# Mutating a minibinder against an ImmA/IrrE family metallo-endopeptidase

The most distinctive residue of this site was a helical histidine, the first of an His-Glu-x-x-His motif of the kind that holds the metal in many metallopeptidases. It belonged to the target, an ImmA/IrrE family metallo-endopeptidase from Ligilactobacillus.

Target sequence: MENVKVAGIEYKVQVKELVDNDPNTYGSCVYHDAHIEIRKGLSRERTEQTFVHELMHATIFEAGYRGDEYEELVERLSVVLHQVIKENDLPRLLEQVAEQG

Starting minibinder, 72 residues: MSDEEIEQLFERAMELFERFVEEFPDLSKSQHLEALAESFGAVLLAILEGGVSVDDLDMEALYEEVKEGVFN

Predicted structure:
Amino acid sequence: MENVKVAGIEYKVQVKELVDNDPNTYGSCVYHDAHIEIRKGLSRERTEQTFVHELMHATIFEAGYRGDEYEELVERLSVVLHQVIKENDLPRLLEQVAEQG
Amino acid sequence: MSDEEIEQLFERAMELFERFVEEFPDLSKSQHLEALAESFGAVLLAILEGGVSVDDLDMEALYEEVKEGVFN
């Protein structure tokens, strides 16, 4: 599976039998390891929702939220999200994640 | 996505987020950050998965999805 690049950082994407050692956890984003984990066995729709959810957490984190006003966060988020969309083939990644689920 | 579509995605997602903060202003910063992630995630997924035009988004359904994601 291809990595997803967020603000120049390669996040590894894994589909796992157990996420955070908790059968009720669908996904996890581990910032210090640049790692997105998705639980295996979810429906296609749930797998896609979970991946996009964790991708947005990585995007917000890499935008550097520091407790500033929302306008500064939104400006940084627009830069990082634009890069994520342009630098990755998100439709292809969604398909790959869903197939491994 | 064209640059124009990305800008429209941003506008729609910000509408969801701002509506959420206005309805639930007293939640924690962590909950508002979750709402931000849910707002952008919902719009992005609708466009990528369904091929839905930004102009055809069901903003009421998406807003309910944002609330479900934050509170459940």

Structures and binding effects here are model predictions, so experiments might show otherwise.

The starting binder met the target with two helices. Helix 1 ran along the target from Tyr70 to Lys86, while helix 2 lay against the motif histidines, His53 and His57, and hydrophobic residues such as Met56, Leu77 and Leu90. Each mutant was made from the running best and compared with it, and only improvements were carried forward.

## L33F

Leu33, in binder helix 2, rested against target Tyr65 and was changed to phenylalanine. The mutation was predicted to be neutral, so leucine stayed. The new ring left Tyr65 and only grazed target Ile60, which suggested that the original packing at this position contributed little.

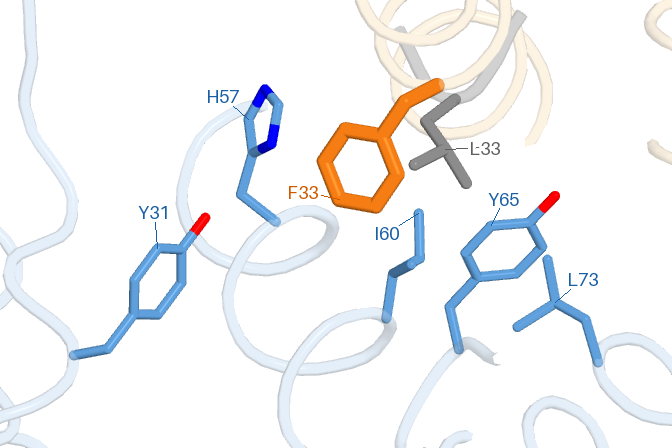
L33F is shown with the old side chain in gray, the new one in orange, and target residues, including Ile60 and Tyr65, in blue. Here and below, any dashes link polar atoms that lie close in one sampled model; some don't hold up in repeat predictions, and the text doesn't count them.

## E38Y

Tyrosine replaced binder Glu38, a helix 2 residue that formed a hydrogen bond with target His53. Predicted affinity was essentially unchanged. The tyrosine packed against His53, while binder Leu33 and Leu45 gained contact with target His57 and Leu94, respectively. The added packing may have offset the lost hydrogen bond.

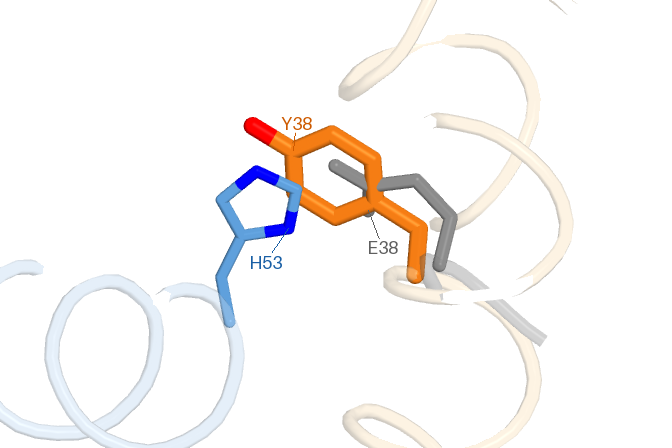
E38Y is shown beside target His53.

## L45M

Further along helix 2, Leu45 lay against target Glu48, Gln49 and Val52. Exchanging it for methionine made no appreciable difference to predicted affinity. Met45 kept the contacts with Glu48 and Gln49 but lost Val52, so a flexible hydrophobic side chain of similar size apparently served about as well.

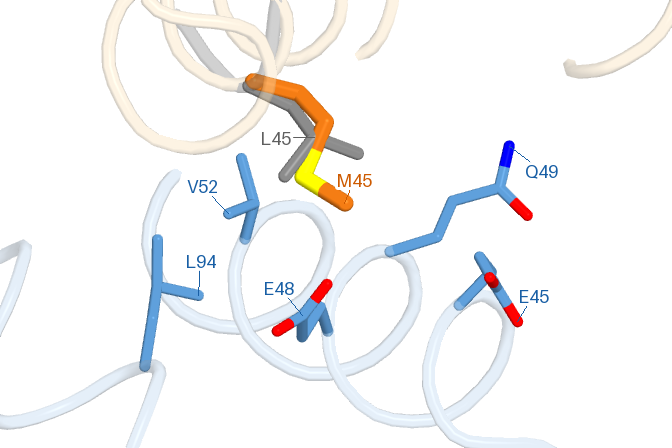
L45M is shown with target Glu48, Gln49 and Val52.

## A37G

Binder Ala37 sat in helix 2 against target His57, and mutation to glycine removed its methyl group. The predicted effect was neutral. Gly37 made only glancing contact with target Met56 and Ile60. Binder Glu34 also lost its hydrogen bonds to the motif histidines, and Leu36 its packing against target Ile60. The contacts did not explain why these losses were tolerated.

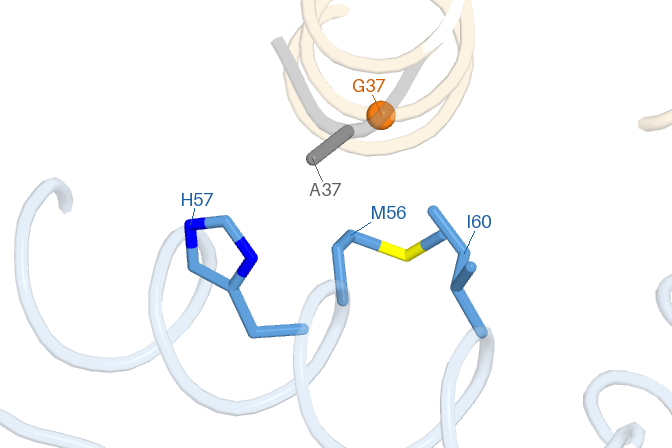
A37G is shown near target Met56, His57 and Ile60.

## M14A

In binder helix 1, Met14 leaned on target Val74 and was shortened to alanine. Predicted affinity increased, and this mutant became the running best.

Ala14 hardly reached Val74, but its neighbors gained contacts: binder Phe17 with Val74, Val21 with target Tyr70, and Phe10 with target His82, although Phe10 left target Leu77. Removing a long side chain probably let the helix settle more favorably. A residue can touch the target and still hinder the residues around it.

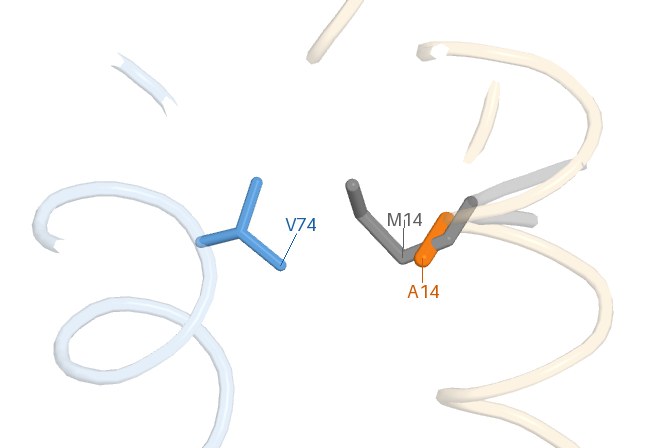
M14A is shown opposite target Val74.

## F40L

Phe40 projected from binder helix 2 onto target Met56, Leu77 and Leu81. Leucine in its place was predicted to be deleterious. It kept Met56 and Leu77 but traded Leu81 for target Ile60, and the helix 1 contacts gained with M14A disappeared. The broad aromatic ring seemed to fill this hydrophobic patch better, and may have helped position the other helix.

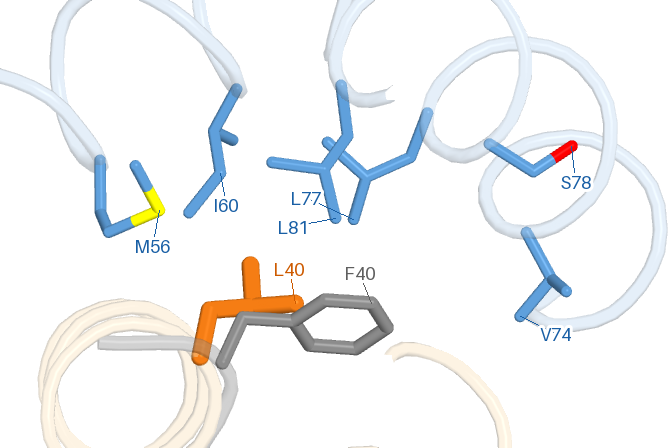
F40L is shown among target Met56, Ile60, Leu77 and Leu81.

## A37F

Binder Ala37, which touched target His57, was next replaced by phenylalanine. Predicted affinity decreased. The ring contacted target His53, Met56, His57 and Ile60, but the interface rearranged around it. Despite some gains elsewhere, binder Glu34 lost its hydrogen bond to His53, and Phe17 and Val21 parted from target Val74 and Tyr70, respectively. The extra bulk likely shifted the binder from its preferred position.

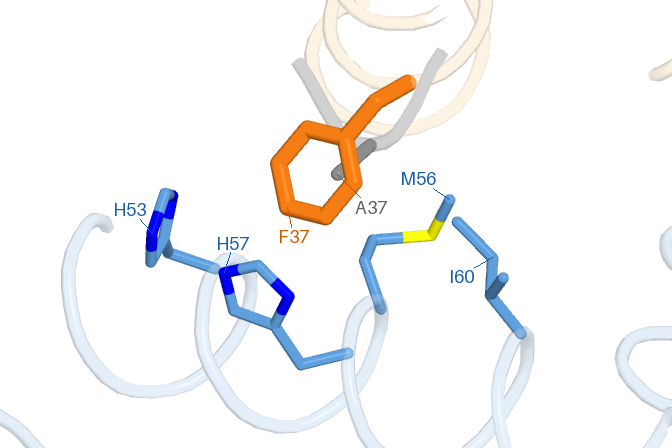
A37F is shown with target His53, Met56, His57 and Ile60.

## K29E

Lys29, early in binder helix 2, only brushed target Tyr65, Gly67, Asp68 and Tyr70. Reversing its charge with glutamate was predicted to be beneficial, and the running best became M14A/K29E.

Glu29 packed against Tyr65 and formed a hydrogen bond with it. A carboxylate is a good acceptor for a tyrosine hydroxyl, so the gain plausibly came from giving a loosely placed side chain a definite partner.

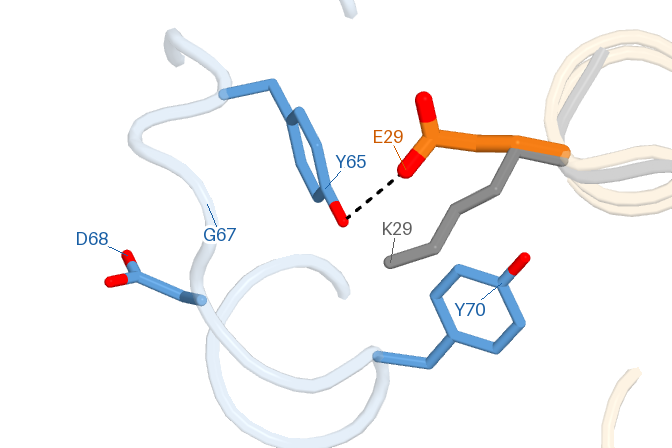
K29E is shown near target Tyr65, Gly67, Asp68 and Tyr70.

## E34H

Histidine was substituted for Glu34, which made hydrogen bonds from binder helix 2 to target His53 and His57. The mutant had lower predicted affinity than the running best. His34 rested on His53 without bonding to either histidine. Since A37G had lost the same bonds at no evident cost, a poor fit of the ring may have mattered too.

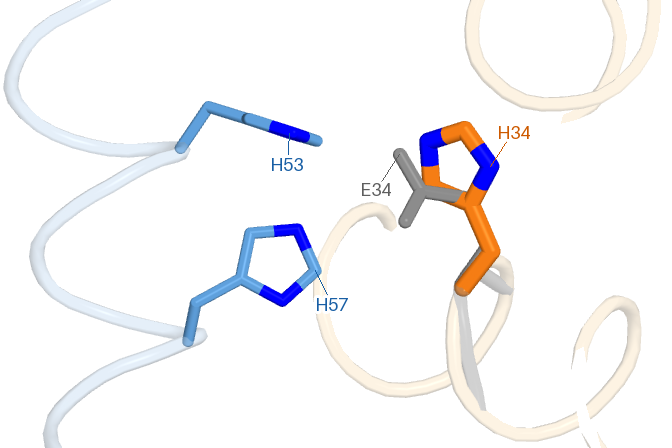
E34H is shown beside target His53 and His57.

## E49R

Binder Glu49, late in helix 2, lay against target Glu48, placing like charges close together. With arginine there, predicted affinity increased, making M14A/K29E/E49R the running best.

Arg49 formed a salt bridge with Glu48 and a hydrogen bond to the backbone of target Glu45. Binder Leu44 also came to rest on target Leu90. The likeliest source of the gain was the conversion of an electrostatic repulsion into an attraction.

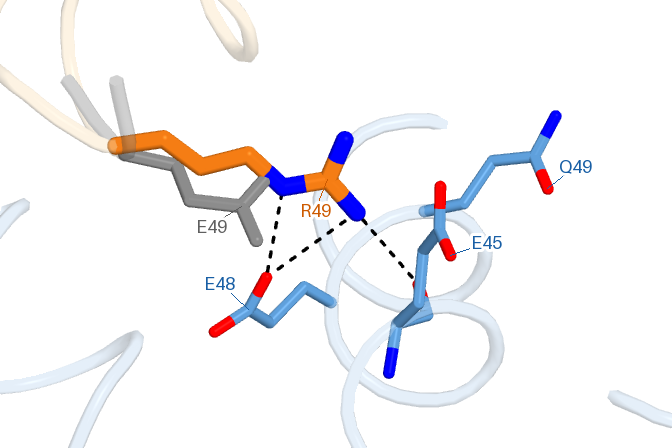
E49R is shown with target Glu45, Glu48 and Gln49.

## R49H

Binder Arg49, paired with target Glu48 and bonded to the Glu45 backbone, was then changed to histidine. This was predicted to be deleterious, and arginine was retained. His49 still touched Glu48 and hydrogen-bonded to it, but the salt bridge and backbone bond were gone. Shorter and mostly uncharged at neutral pH, histidine was probably a poorer match for this acidic patch.

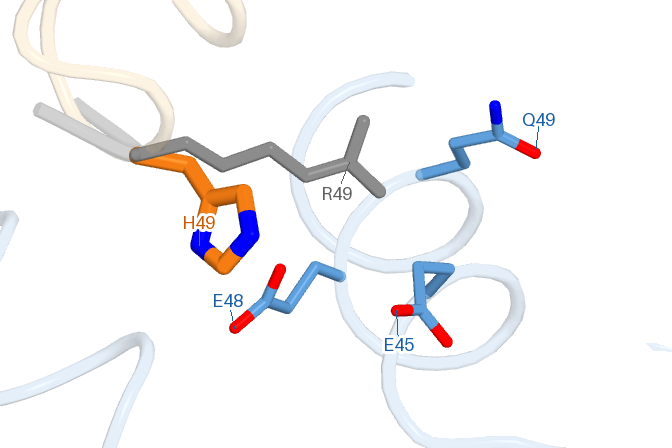
R49H is shown facing target Glu45, Glu48 and Gln49.

## E38Q

Binder Glu38, a hydrogen-bond partner of target His53, was converted to its amide counterpart, glutamine. Predicted affinity held about level, so glutamate remained. Gln38 preserved the bond, although binder Leu44 lost contact with target Leu90. Together with E38Y, this suggested that position 38 did not need a negative charge.

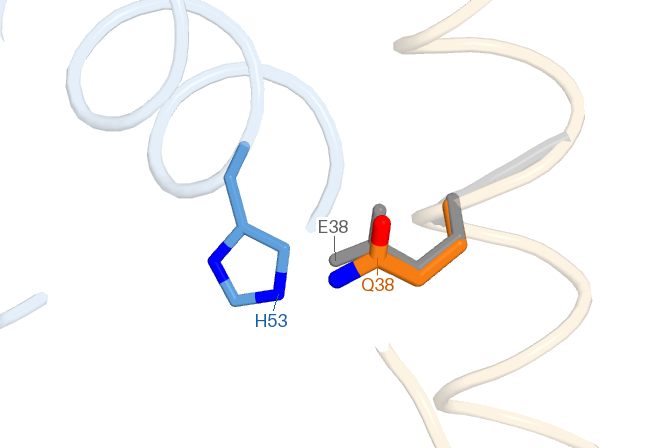
E38Q is shown next to target His53.

## E34Y

Tyrosine took the place of binder Glu34, which had bonded to target His53 and His57. The result was a decrease in predicted affinity. Tyr34 packed against His53 and formed a hydrogen bond with it, but did not engage His57. As with E34H, a ring appeared to suit the space beside these histidines less well than a flexible carboxylate.

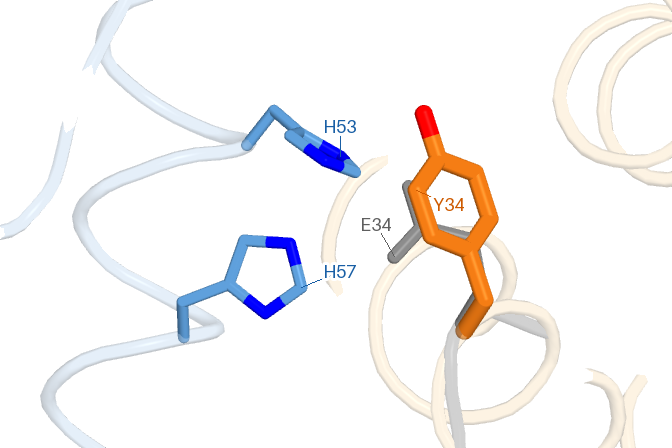
E34Y is shown with target His53 and His57.

## L44F

Leu44 of binder helix 2, in contact with target Leu90, was mutated to phenylalanine. Predicted affinity decreased sharply. Phe44 reached target Met56 and Ile85 as well as Leu90, while binder Leu48 lost its own contact with Leu90. The larger, more rigid side chain may have crowded a hydrophobic space already suited to leucine.

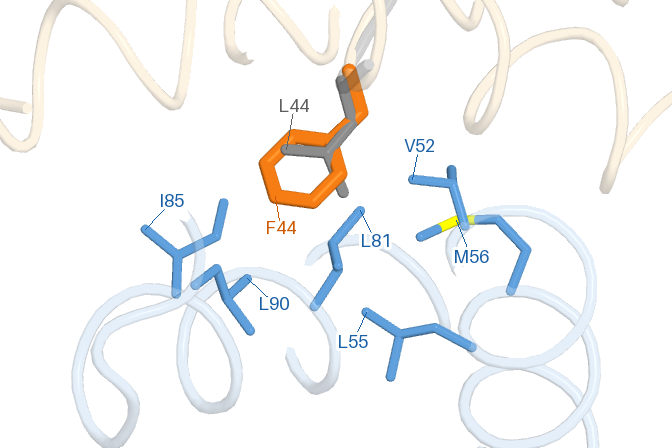
L44F is shown among target Met56, Ile85 and Leu90.

## G41W

Gly41, in binder helix 2, lay just within reach of target Val52 and Met56. Introducing tryptophan was predicted to be strongly deleterious.

The indole pressed against target Gln49, Val52, His53 and Met56 and formed a hydrogen bond with His53. Meanwhile, binder Glu38 lost its bond to His53, and binder Val21 and Leu44 separated from target Tyr70 and Leu90. Glycine probably allowed a close approach between helices that tryptophan obstructed, despite its new contacts.

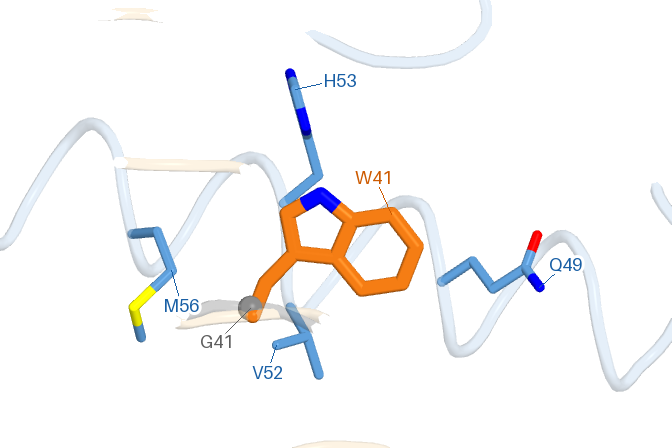
G41W is shown against target Gln49, Val52, His53 and Met56.

## A37T

Threonine was tried in place of binder Ala37, which rested on target His57. The mutation decreased predicted affinity. Thr37 only skimmed target His53, Met56, His57 and Ile60, and binder Glu34 lost its bonds to the histidines. Glycine had been tolerated despite that same loss, whereas phenylalanine had not been tolerated, so a size limit best fitted all the variants. The low helix propensity of threonine may have added to the cost.

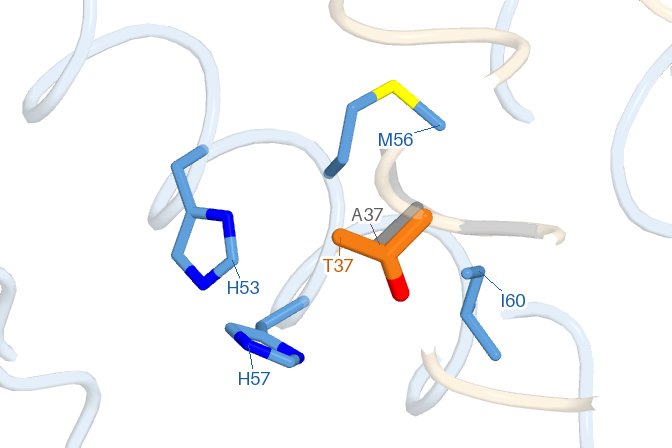
A37T is shown near target His53, Met56, His57 and Ile60.

## H32K

His32, in binder helix 2, both packed against target Tyr70 and hydrogen-bonded to it. Its replacement by lysine was predicted to be deleterious. Lys32 kept the packing without the bond. Binder Glu29 gained a hydrogen bond to Tyr70, but Val21 lost contact with it. The compact imidazole seemed to complement this tyrosine better than a long, charged chain.

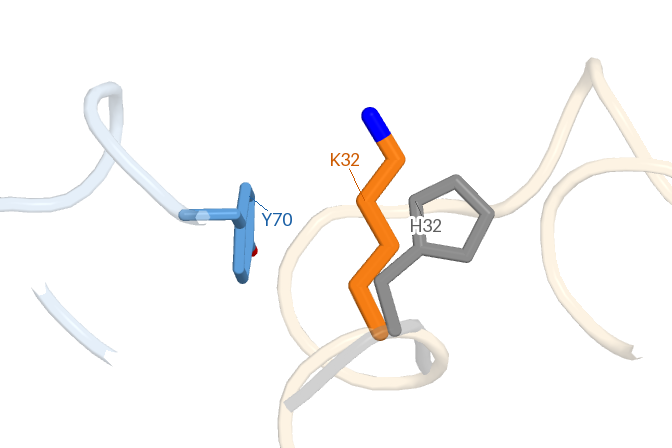
H32K is shown beside target Tyr70.

## F10N

In the running best, Phe10 of helix 1 lay against target Ser78, Leu81 and His82. When it was changed to asparagine, predicted affinity increased, and the mutation was kept.

Asn10 packed against Ser78 and formed a hydrogen bond to its backbone, while binder Asp3 gained packing against His82. The polar bond, the reduced bulk, or both may have seated helix 1 better, as a smaller side chain had apparently done at position 14.

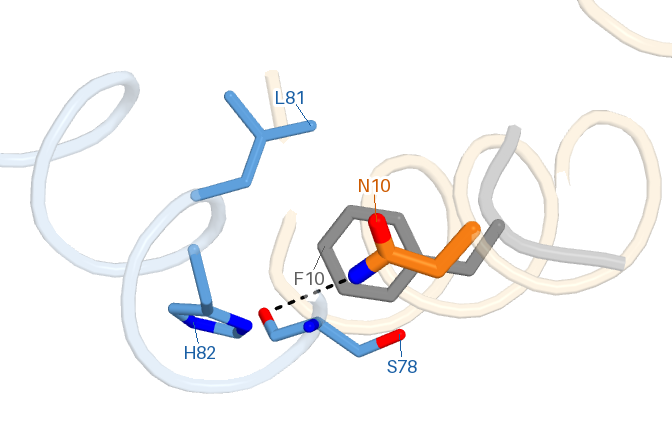
F10N is shown with target Ser78, Leu81 and His82.

## The final design and what the target favored

The best design overall was F10N/M14A/K29E/E49R. Its predicted affinity was far higher than that of the starting binder, and its interface was modelled with confidence.

Final sequence: MSDEEIEQLNERAAELFERFVEEFPDLSESQHLEALAESFGAVLLAILRGGVSVDDLDMEALYEEVKEGVFN

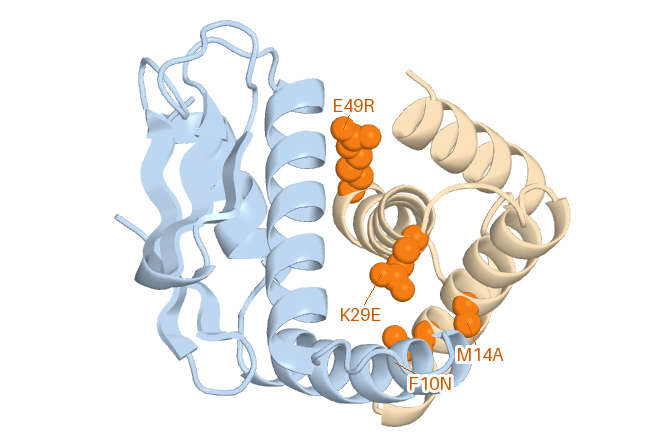
The final complex is shown with the target in pale blue, the binder in pale orange, and the side chains that differ from the start as orange spheres.

The predictions favored a hydrophobic center of closely matched size on binder helix 2: phenylalanine at 40 against target Met56, Leu77 and Leu81, leucine at 44, glycine at 41, and alanine or glycine at 37. Binder Leu36 and Leu48 extended this surface, and Met1, Asp3 and Ile6 engaged the target around His82 to Lys86, but none of these was mutated. On helix 1, smaller residues were preferred at 10 and 14, namely asparagine by target Ser78 and alanine by target Val74.

Around that center, the predictions favored specific polar partners: binder Glu29 for target Tyr65, His32 for target Tyr70, Glu34 for the motif histidines, and Arg49 for target Glu48. Binder positions 33, 38 and 45 tolerated the substitutions tried. The features predicted to be worth avoiding were a negative charge facing target Glu48, a ring at position 34, and added bulk at 37 and especially at 41 and 44.